# Designing a minibinder for the exodeoxyribonuclease 7 small subunit

An arginine stands out among the leucines, isoleucines and aromatic rings on a helical face of the exodeoxyribonuclease 7 small subunit from the Bacteroidota/Chlorobiota group. This face is the target of a 94-residue minibinder. All structures and mutation effects described here are computed predictions, not measurements.

Target sequence: MAKSIDNESFEFNYKKLEKIMQKLESELDETSLDELMKNYQEGLKLINICRKKLKEAELKIEKINSEYNN

Starting binder: NILRFIDRQRFRLRVFEPLLKILALLASGDEDTEEAVEELLKELAKIVKEEGSGSSGILKVLKIAFRILFKALGGRASSRKKHIKKKKKANRAA

Modelled complex:
């Protein structure tokens, strides 16, 4: 288990992003422009959230590694 | 290895962002999107080349990206060809 990494928050948002990408793939020709743009904006928001979570996790892991003599 | 896992997820996000931008440009119907789409496609190719080591998780993301790109480019190519035909017909009528 990852040490104090917020996997639930990252994985939850990442799965939402995957669903948006799959929805866009399957419904591109059938979805209204407004709905498509909403999905695009939500996708960008999720990407930014996921990037932030990954950066936080990376910093925590580096701190742990440094304390453990690495 | 947790740091490798984080890097793999970061790579996945790097692929998703330009792909989302391409979809938005194609969906907007803006006539001046071709240069921007081409630039984003070059960015995607660069990201794929940099990965080099390829992992199963990254391949999954690339598979989704490829499928979306083919659908979007195929639809846009058809729409663009239709638009060009319409312009040519109007010029002949004039």
């Amino acid at each position: 288990m990852a040490k104090s990494i917020d996997n639930e928050s990252f994985e939850f948002n990442y799965k939402k992003l995957e669903k948006i990408m799959q929805k866009l793939e399957s419904e591109l020709d059938e979805t209204s422009l407004d709905e498509l743009m909403k999905n695009y904006q939500e996708g960008l928001k999720l990407i930014n959230i996921c990037r932030k979570k990954l950066k936080e996790a990376e910093l925590k892991i580096e701190k742990i590694n440094s304390e453990y003599n690495n | 290895n947790i740091l490798r896992f984080i890097d793999r997820q970061r790579f996945r996000l790097r692929v998703f962002e330009p792909l989302l931008k391409i979809l938005a440009l194609l969906a907007s119907g803006d006539e001046d999107t071709e240069e921007a789409v081409e630039e984003l496609l070059k960015e995607l190719a660069k990201i794929v080349k940099e990965e080099g080591s390829g992992s199963s998780g990254i391949l999954k993301v690339l598979k989704i990206a490829f499928r979306i790109l083919f659908k979007a480019l195929g639809g846009r190519a058809s729409s663009r060809k239709k638009h060009i035909k319409k312009k040519k017909k109007a010029n002949r009528a004039a």

The binder's first helix lies along this face, its Glu17 paired with that arginine, target Arg51, while its third helix reaches target Glu25. Each variant mutates the working design, meaning the best binder so far, and is compared with it. Mutations carry forward only when the variant ranks better.

## The middle of the first helix

What does Leu13Trp do to the starting design?

Prediction: The variant ranks worse. Binder Leu13 nestles against target Ile47, Cys50 and Arg51, whereas the tryptophan variant cannot be placed reliably. The large, rigid ring may not fit a space that suits leucine.

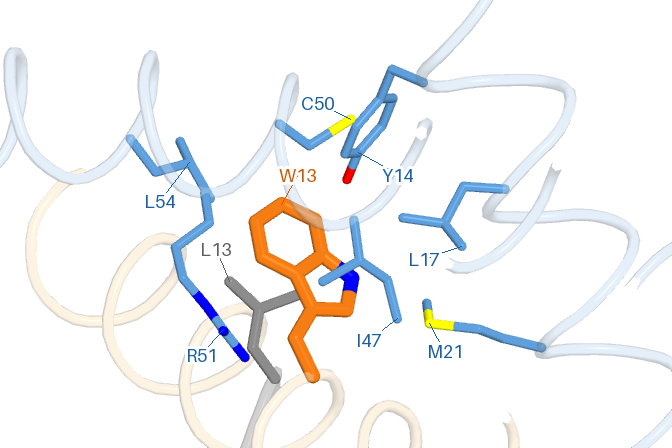
Leu13Trp, with the old side chain in gray, the new one in orange, and target residues including Ile47, Cys50 and Arg51 in blue. Each close-up shows one of several predicted models, with close polar atoms joined by dashes; the discussion ignores those that don't recur across predictions.

How does Gln9Ser/Lys21Glu fare?

Prediction: Predicted affinity is about the same, so neither mutation is kept. Binder Gln9 touches target Phe10 and Leu54, while serine reaches only Leu54. Lysine and glutamate at binder position 21 both merely graze target Tyr40. Binder Leu13, Phe16 and Leu20 lose contact with target Ile47, at no evident net cost.

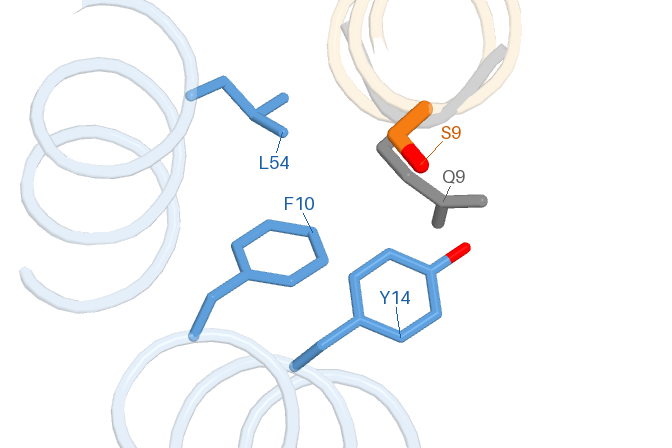
Gln9Ser beside target Phe10, Tyr14 and Leu54.

What is the effect of Glu17Asp?

Prediction: Predicted binding is weaker. Binder Glu17 forms a salt bridge with target Arg51, but with aspartate the arrangement of the complex is uncertain. Aspartate keeps the charge and is one carbon shorter, which suggests that reach matters here.

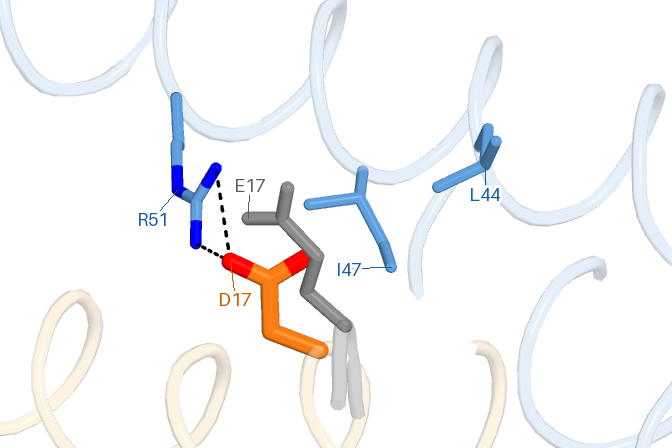
Glu17Asp near target Leu44, Ile47 and Arg51.

What happens with Glu17Lys/Val61Leu?

Prediction: The pair is predicted to destabilize the complex, and no dependable binding position emerges. Lysine puts a positive charge where the binder had an acid facing target Arg51, making repulsion a plausible cause. Binder Val61 has no consistent target contact, but its replacement could also contribute.

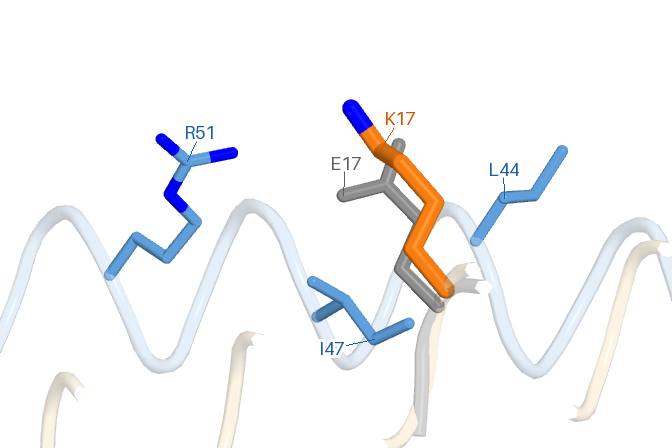
Glu17Lys near target Leu44, Ile47 and Arg51.

## The third helix and the flanks of the first

What comes of Ile64Arg/Lys71Arg?

Prediction: Predicted affinity rises, and this becomes the working design. Binder Ile64 only brushes target Met21 and Glu25, while the longer arginine rests against Met21. At binder position 71, arginine preserves lysine's hydrogen bond to the backbone of target Glu25. The added reach may outweigh the packing that the first helix loses on target Met21 and Ile47, though neither mutation can be credited alone here.

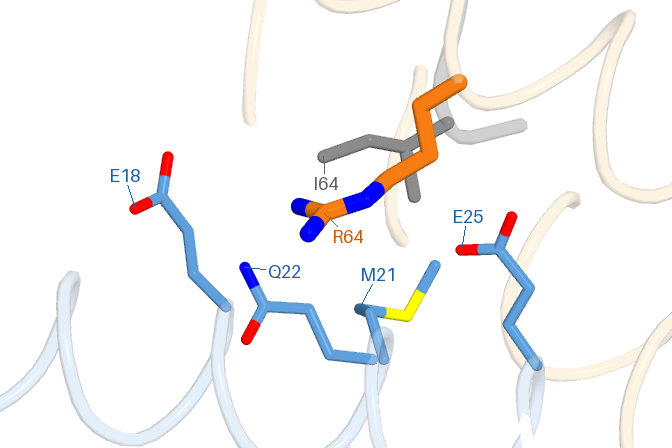
Ile64Arg beside target Glu18, Met21, Gln22 and Glu25.

What does Lys21Glu do by itself?

Prediction: Predicted affinity falls. Binder Lys21 now lies against target Tyr40, which glutamate hardly reaches, and binder Arg71 loses its hydrogen bond to target Glu25. Regained packing on target Ile47 and Met21 does not compensate. Lysine's longer hydrocarbon stem probably suits the aromatic ring better.

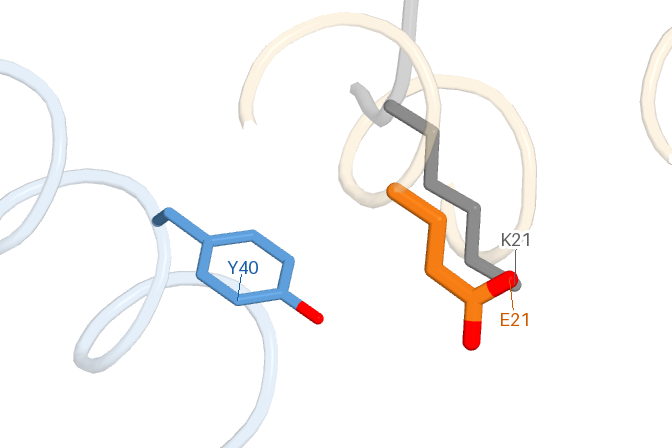
Lys21Glu next to target Tyr40.

How does Ile6Val/Arg64Met/Arg71Glu compare?

Prediction: It ranks far worse, with no trustworthy placement on the target. The mutations shorten binder Ile6, which sits against target Leu54, Ala57 and Glu58, and remove the arginines that meet target Met21 and Glu25. Losing positive charge and adding an acid near target Glu25 may be unfavorable, but the effects cannot be separated.

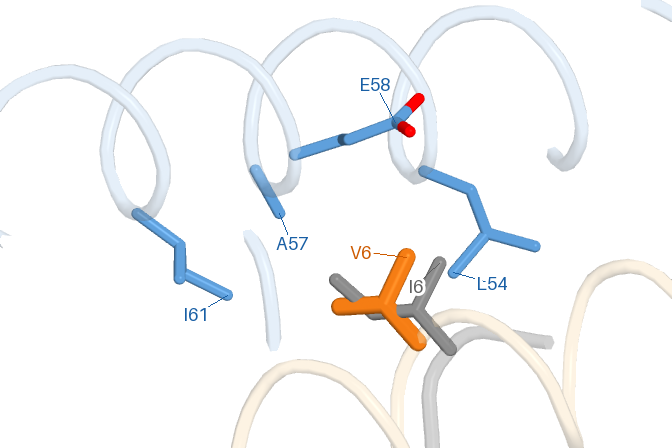
Ile6Val among target Leu54, Ala57, Glu58 and Ile61.

What about Ile6Met/Ile68Val?

Prediction: Predicted binding is much weaker. Binder Ile6 rests on the patch around target Ala57, and binder Ile68 on target Glu25; the contacts of their replacements are uncertain. Both mutations remain hydrophobic, so shape or size seems to matter at one or both positions.

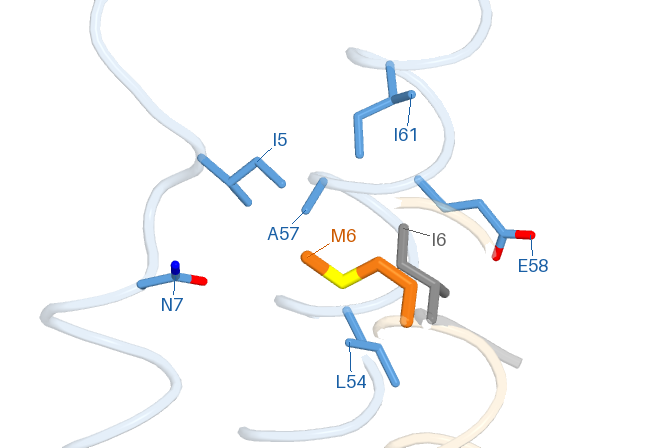
Ile6Met with target residues including Leu54, Ala57, Glu58 and Ile61.

What follows from Arg10His?

Prediction: Predicted affinity is lower. Binder Arg10 makes a salt bridge with target Glu58. Histidine hydrogen-bonds to that glutamate and leans on target Leu54, while binder Leu13 regains target Ile47. The charged pair appears to be worth more than what the shorter, mostly neutral histidine offers.

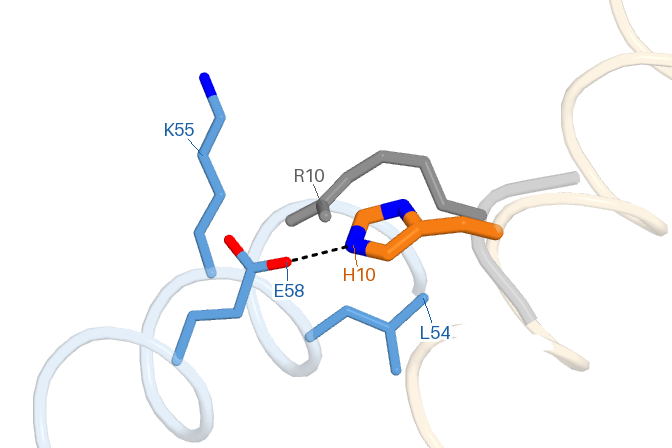
Arg10His beside target Leu54, Lys55 and Glu58.

How does the design respond to Lys21Arg/Leu23Ile/Arg80Met?

Prediction: It ranks worse. Binder Leu23 contacts target Met21, Leu24 and Glu25, but isoleucine keeps only Leu24. At binder position 21, packing on target Tyr40 fades to a glancing touch, and binder position 80 has no lasting target contact either way. Thinner packing is a likely cause, even though binder Asp7 no longer sits near the like charge of target Glu58.

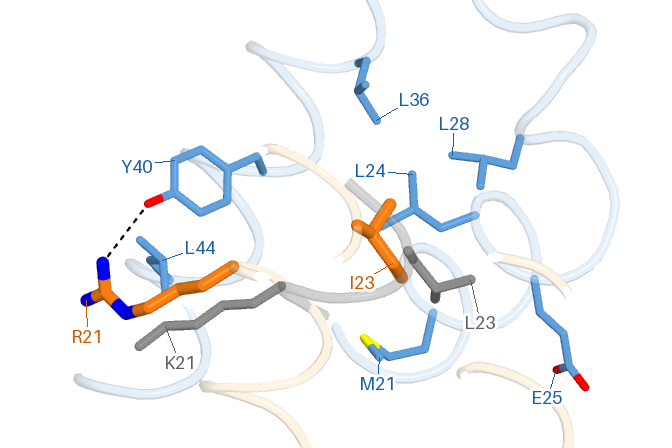
Leu23Ile and Lys21Arg with target residues including Met21, Leu24, Glu25 and Tyr40.

## The face from target Phe10 to Arg51

What does Gln9Lys/Leu13Asp/Leu26Glu change?

Prediction: Predicted affinity falls, and the binder adopts a different position. Its residue 9 leaves target Phe10 and Leu54, and its residue 13 leaves target Tyr14, Cys50 and Arg51. Binder position 26, previously unengaged, now forms a salt bridge with target Arg51. That new pair apparently cannot make up for the lost packing.

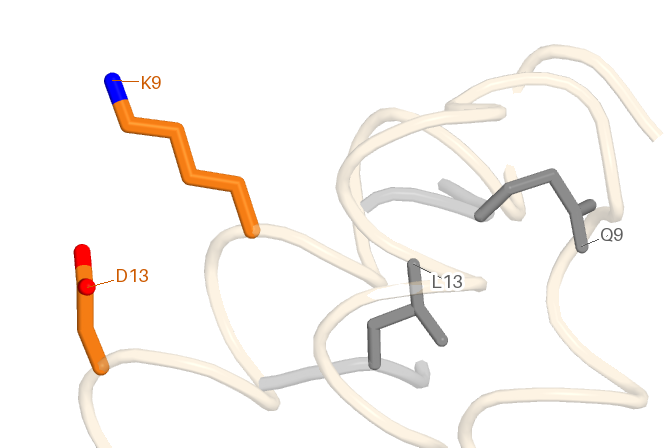
Leu13Asp and Gln9Lys, with the old binder laid onto the new pose and no target residue close enough to draw.

How does Glu17Phe fare?

Prediction: It is predicted to destabilize the complex greatly, leaving the binder's position unresolved. Phenylalanine cannot reproduce glutamate's salt bridge with target Arg51. Together with the aspartate and lysine variants, this points to a need for both negative charge and sufficient length.

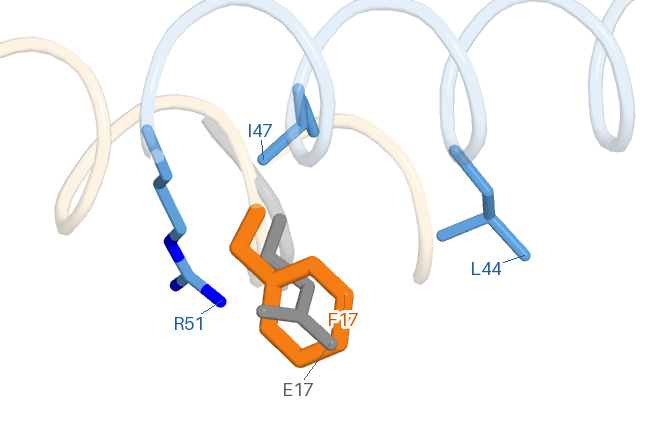
Glu17Phe near target Leu44, Ile47 and Arg51.

What is the effect of Leu13Glu/Arg80Lys?

Prediction: Predicted affinity is far lower, and the modelled complex is unreliable. Binder Leu13 fits against target Tyr14, Cys50 and Arg51, while binder Arg80 makes no regular target contact. The cost of burying a charge at position 13 is the likelier explanation, despite the nearby target arginine, although that mutation is not tested alone.

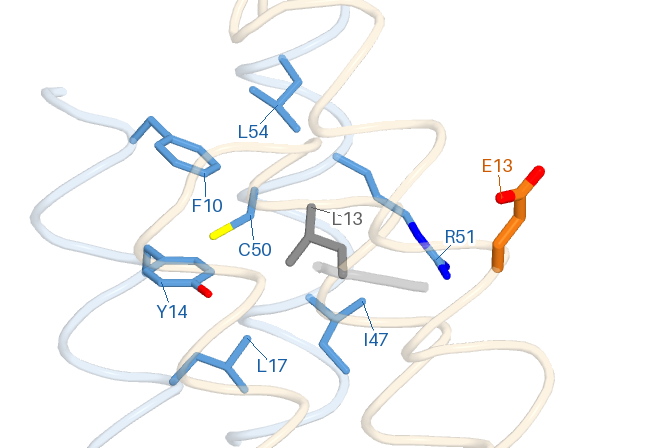
Leu13Glu, laid onto the earlier design's pose, with target residues including Tyr14, Ile47, Cys50 and Arg51.

What does Gln9Ser do by itself?

Prediction: Predicted binding is stronger, and serine joins the working design. It keeps glutamine's contact with target Leu54 and gives up target Phe10, which binder Phe5 now meets. Binder Leu13 gains target Ile47, and binder Phe16 trades target Tyr14 for Met21, which binder Leu19 releases. A small side chain may let the helix settle more favorably, a benefit that Lys21Glu may have masked earlier.

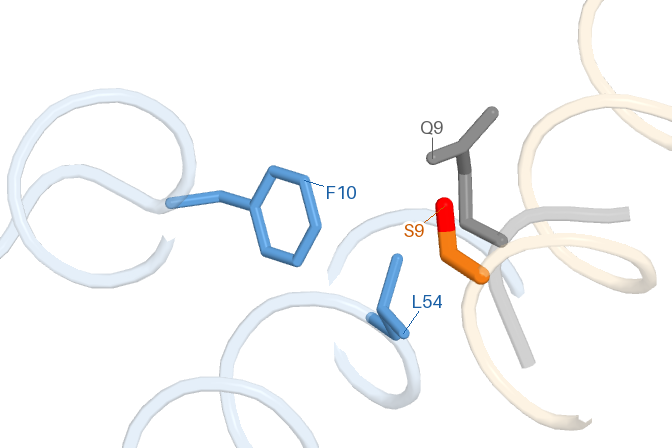
Gln9Ser beside target Phe10 and Leu54.

## The edge around target Leu24 and Leu28

What happens with the reversion Arg71Lys?

Prediction: The variant ranks worse. Both side chains hydrogen-bond to the backbone of target Glu25, but in the working design arginine also lies against target Leu28. Its broad, flat tip seems to supply packing that lysine lacks, despite their equal charge.

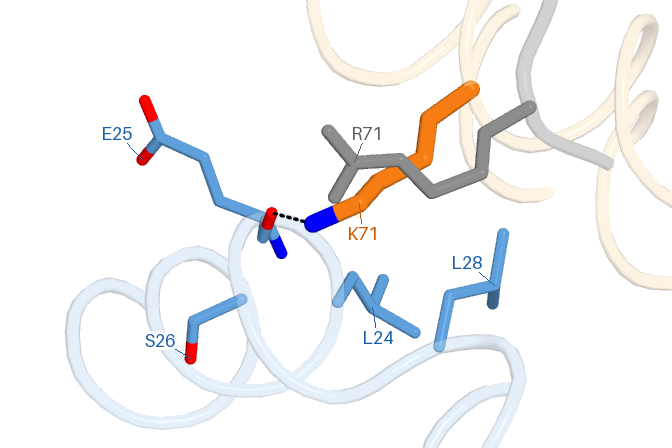
Arg71Lys near target Leu24, Glu25, Ser26 and Leu28.

What comes of Leu23Ala/Gly54Asp?

Prediction: Predicted affinity falls sharply. Binder Leu23 now rests on target Tyr40, whereas alanine only skims target Leu24. Binder Glu17, Lys21 and Ala27 also lose packing, although binder Phe16 and Leu19 gain some. Lost hydrophobic bulk is a plausible cause. Binder position 54 has no stable target contact in either form, but replacing a loop glycine could affect the fold.

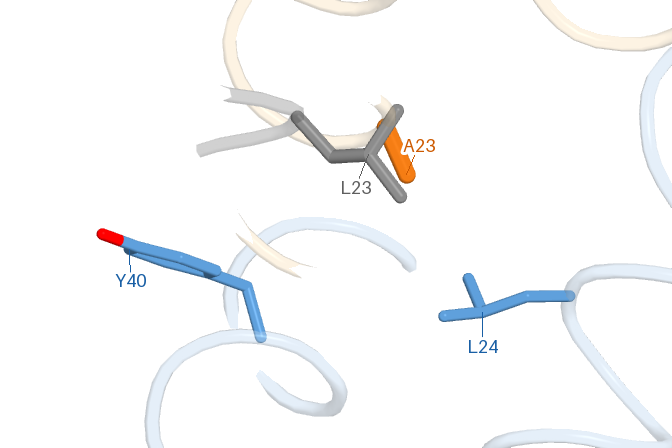
Leu23Ala with target Leu24 and Tyr40.

How does Lys21Tyr/Ala27Gly/Gly57Leu compare?

Prediction: The combination is predicted to stabilize the complex and is carried forward. The binder shifts, its position 21 exchanging target Leu44 for Tyr40, which its positions 23 and 27 release. Binder Gly27 only brushes target Leu28 and Leu36. Binder Leu57 reaches target Glu18 and Gln22, where glycine had no steady hold, and binder Lys60 and Val61 meet target Glu25. Broader packing may outweigh binder Arg64's lost salt bridges with target Glu18 and Glu25, but no single mutation can take the credit.

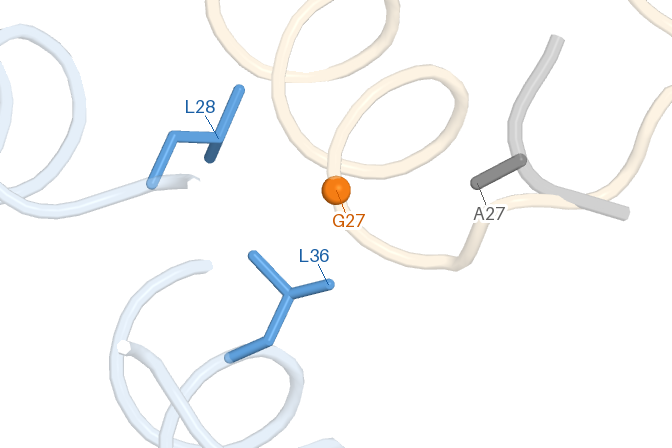
Ala27Gly near target Leu28 and Leu36, with the old binder laid onto the new pose.

## The whole interface

The best design carries Gln9Ser/Lys21Tyr/Ala27Gly/Gly57Leu/Ile64Arg/Lys71Arg. It ranks far better than the start, and its interface is predicted with confidence.

Final binder: NILRFIDRSRFRLRVFEPLLYILALLGSGDEDTEEAVEELLKELAKIVKEEGSGSSLILKVLKRAFRILFRALGGRASSRKKHIKKKKKANRAA

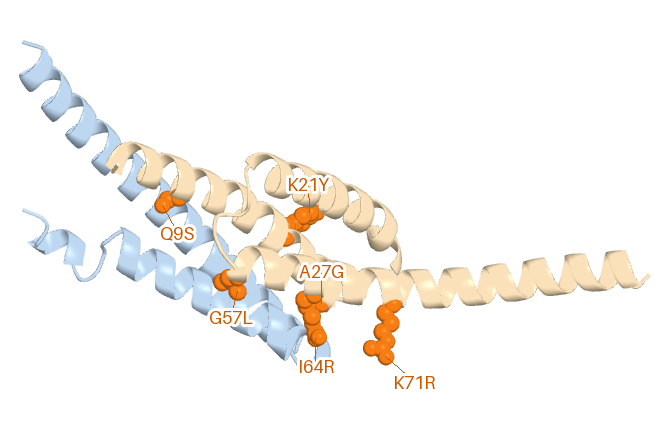
The final complex, with the target in pale blue, the binder in pale orange, and side chains that differ from the start as orange spheres.

What does this target want from a binder?

The predictions favor a hydrophobic helical stripe flanked by long, complementary charges. Binder Ile6, Leu13, Phe16, Leu20 and Leu23 form the core of that stripe, while binder Arg10 and Glu17 pair with target Glu58 and Arg51, respectively. A small serine suits binder position 9, and position 21 appears to want a side chain that can lie against target Tyr40.

On the binder's third helix, the predictions favor Leu57 and Arg64, though each arrives with other mutations. Binder Arg64 ends up hydrogen-bonded to the backbone of target Glu25 and paired with target Asp29. Arginine outranks lysine at binder position 71, although it is no longer a clear contact after the binder shifts.

The predictions argue against shortening or removing the acid at binder position 17, histidine at 10, glutamate at 21 and tryptophan at 13. With less certainty, because the evidence comes from combined mutations, they also discourage acids at 13 or 71 and replacing binder Ile6 or Leu23.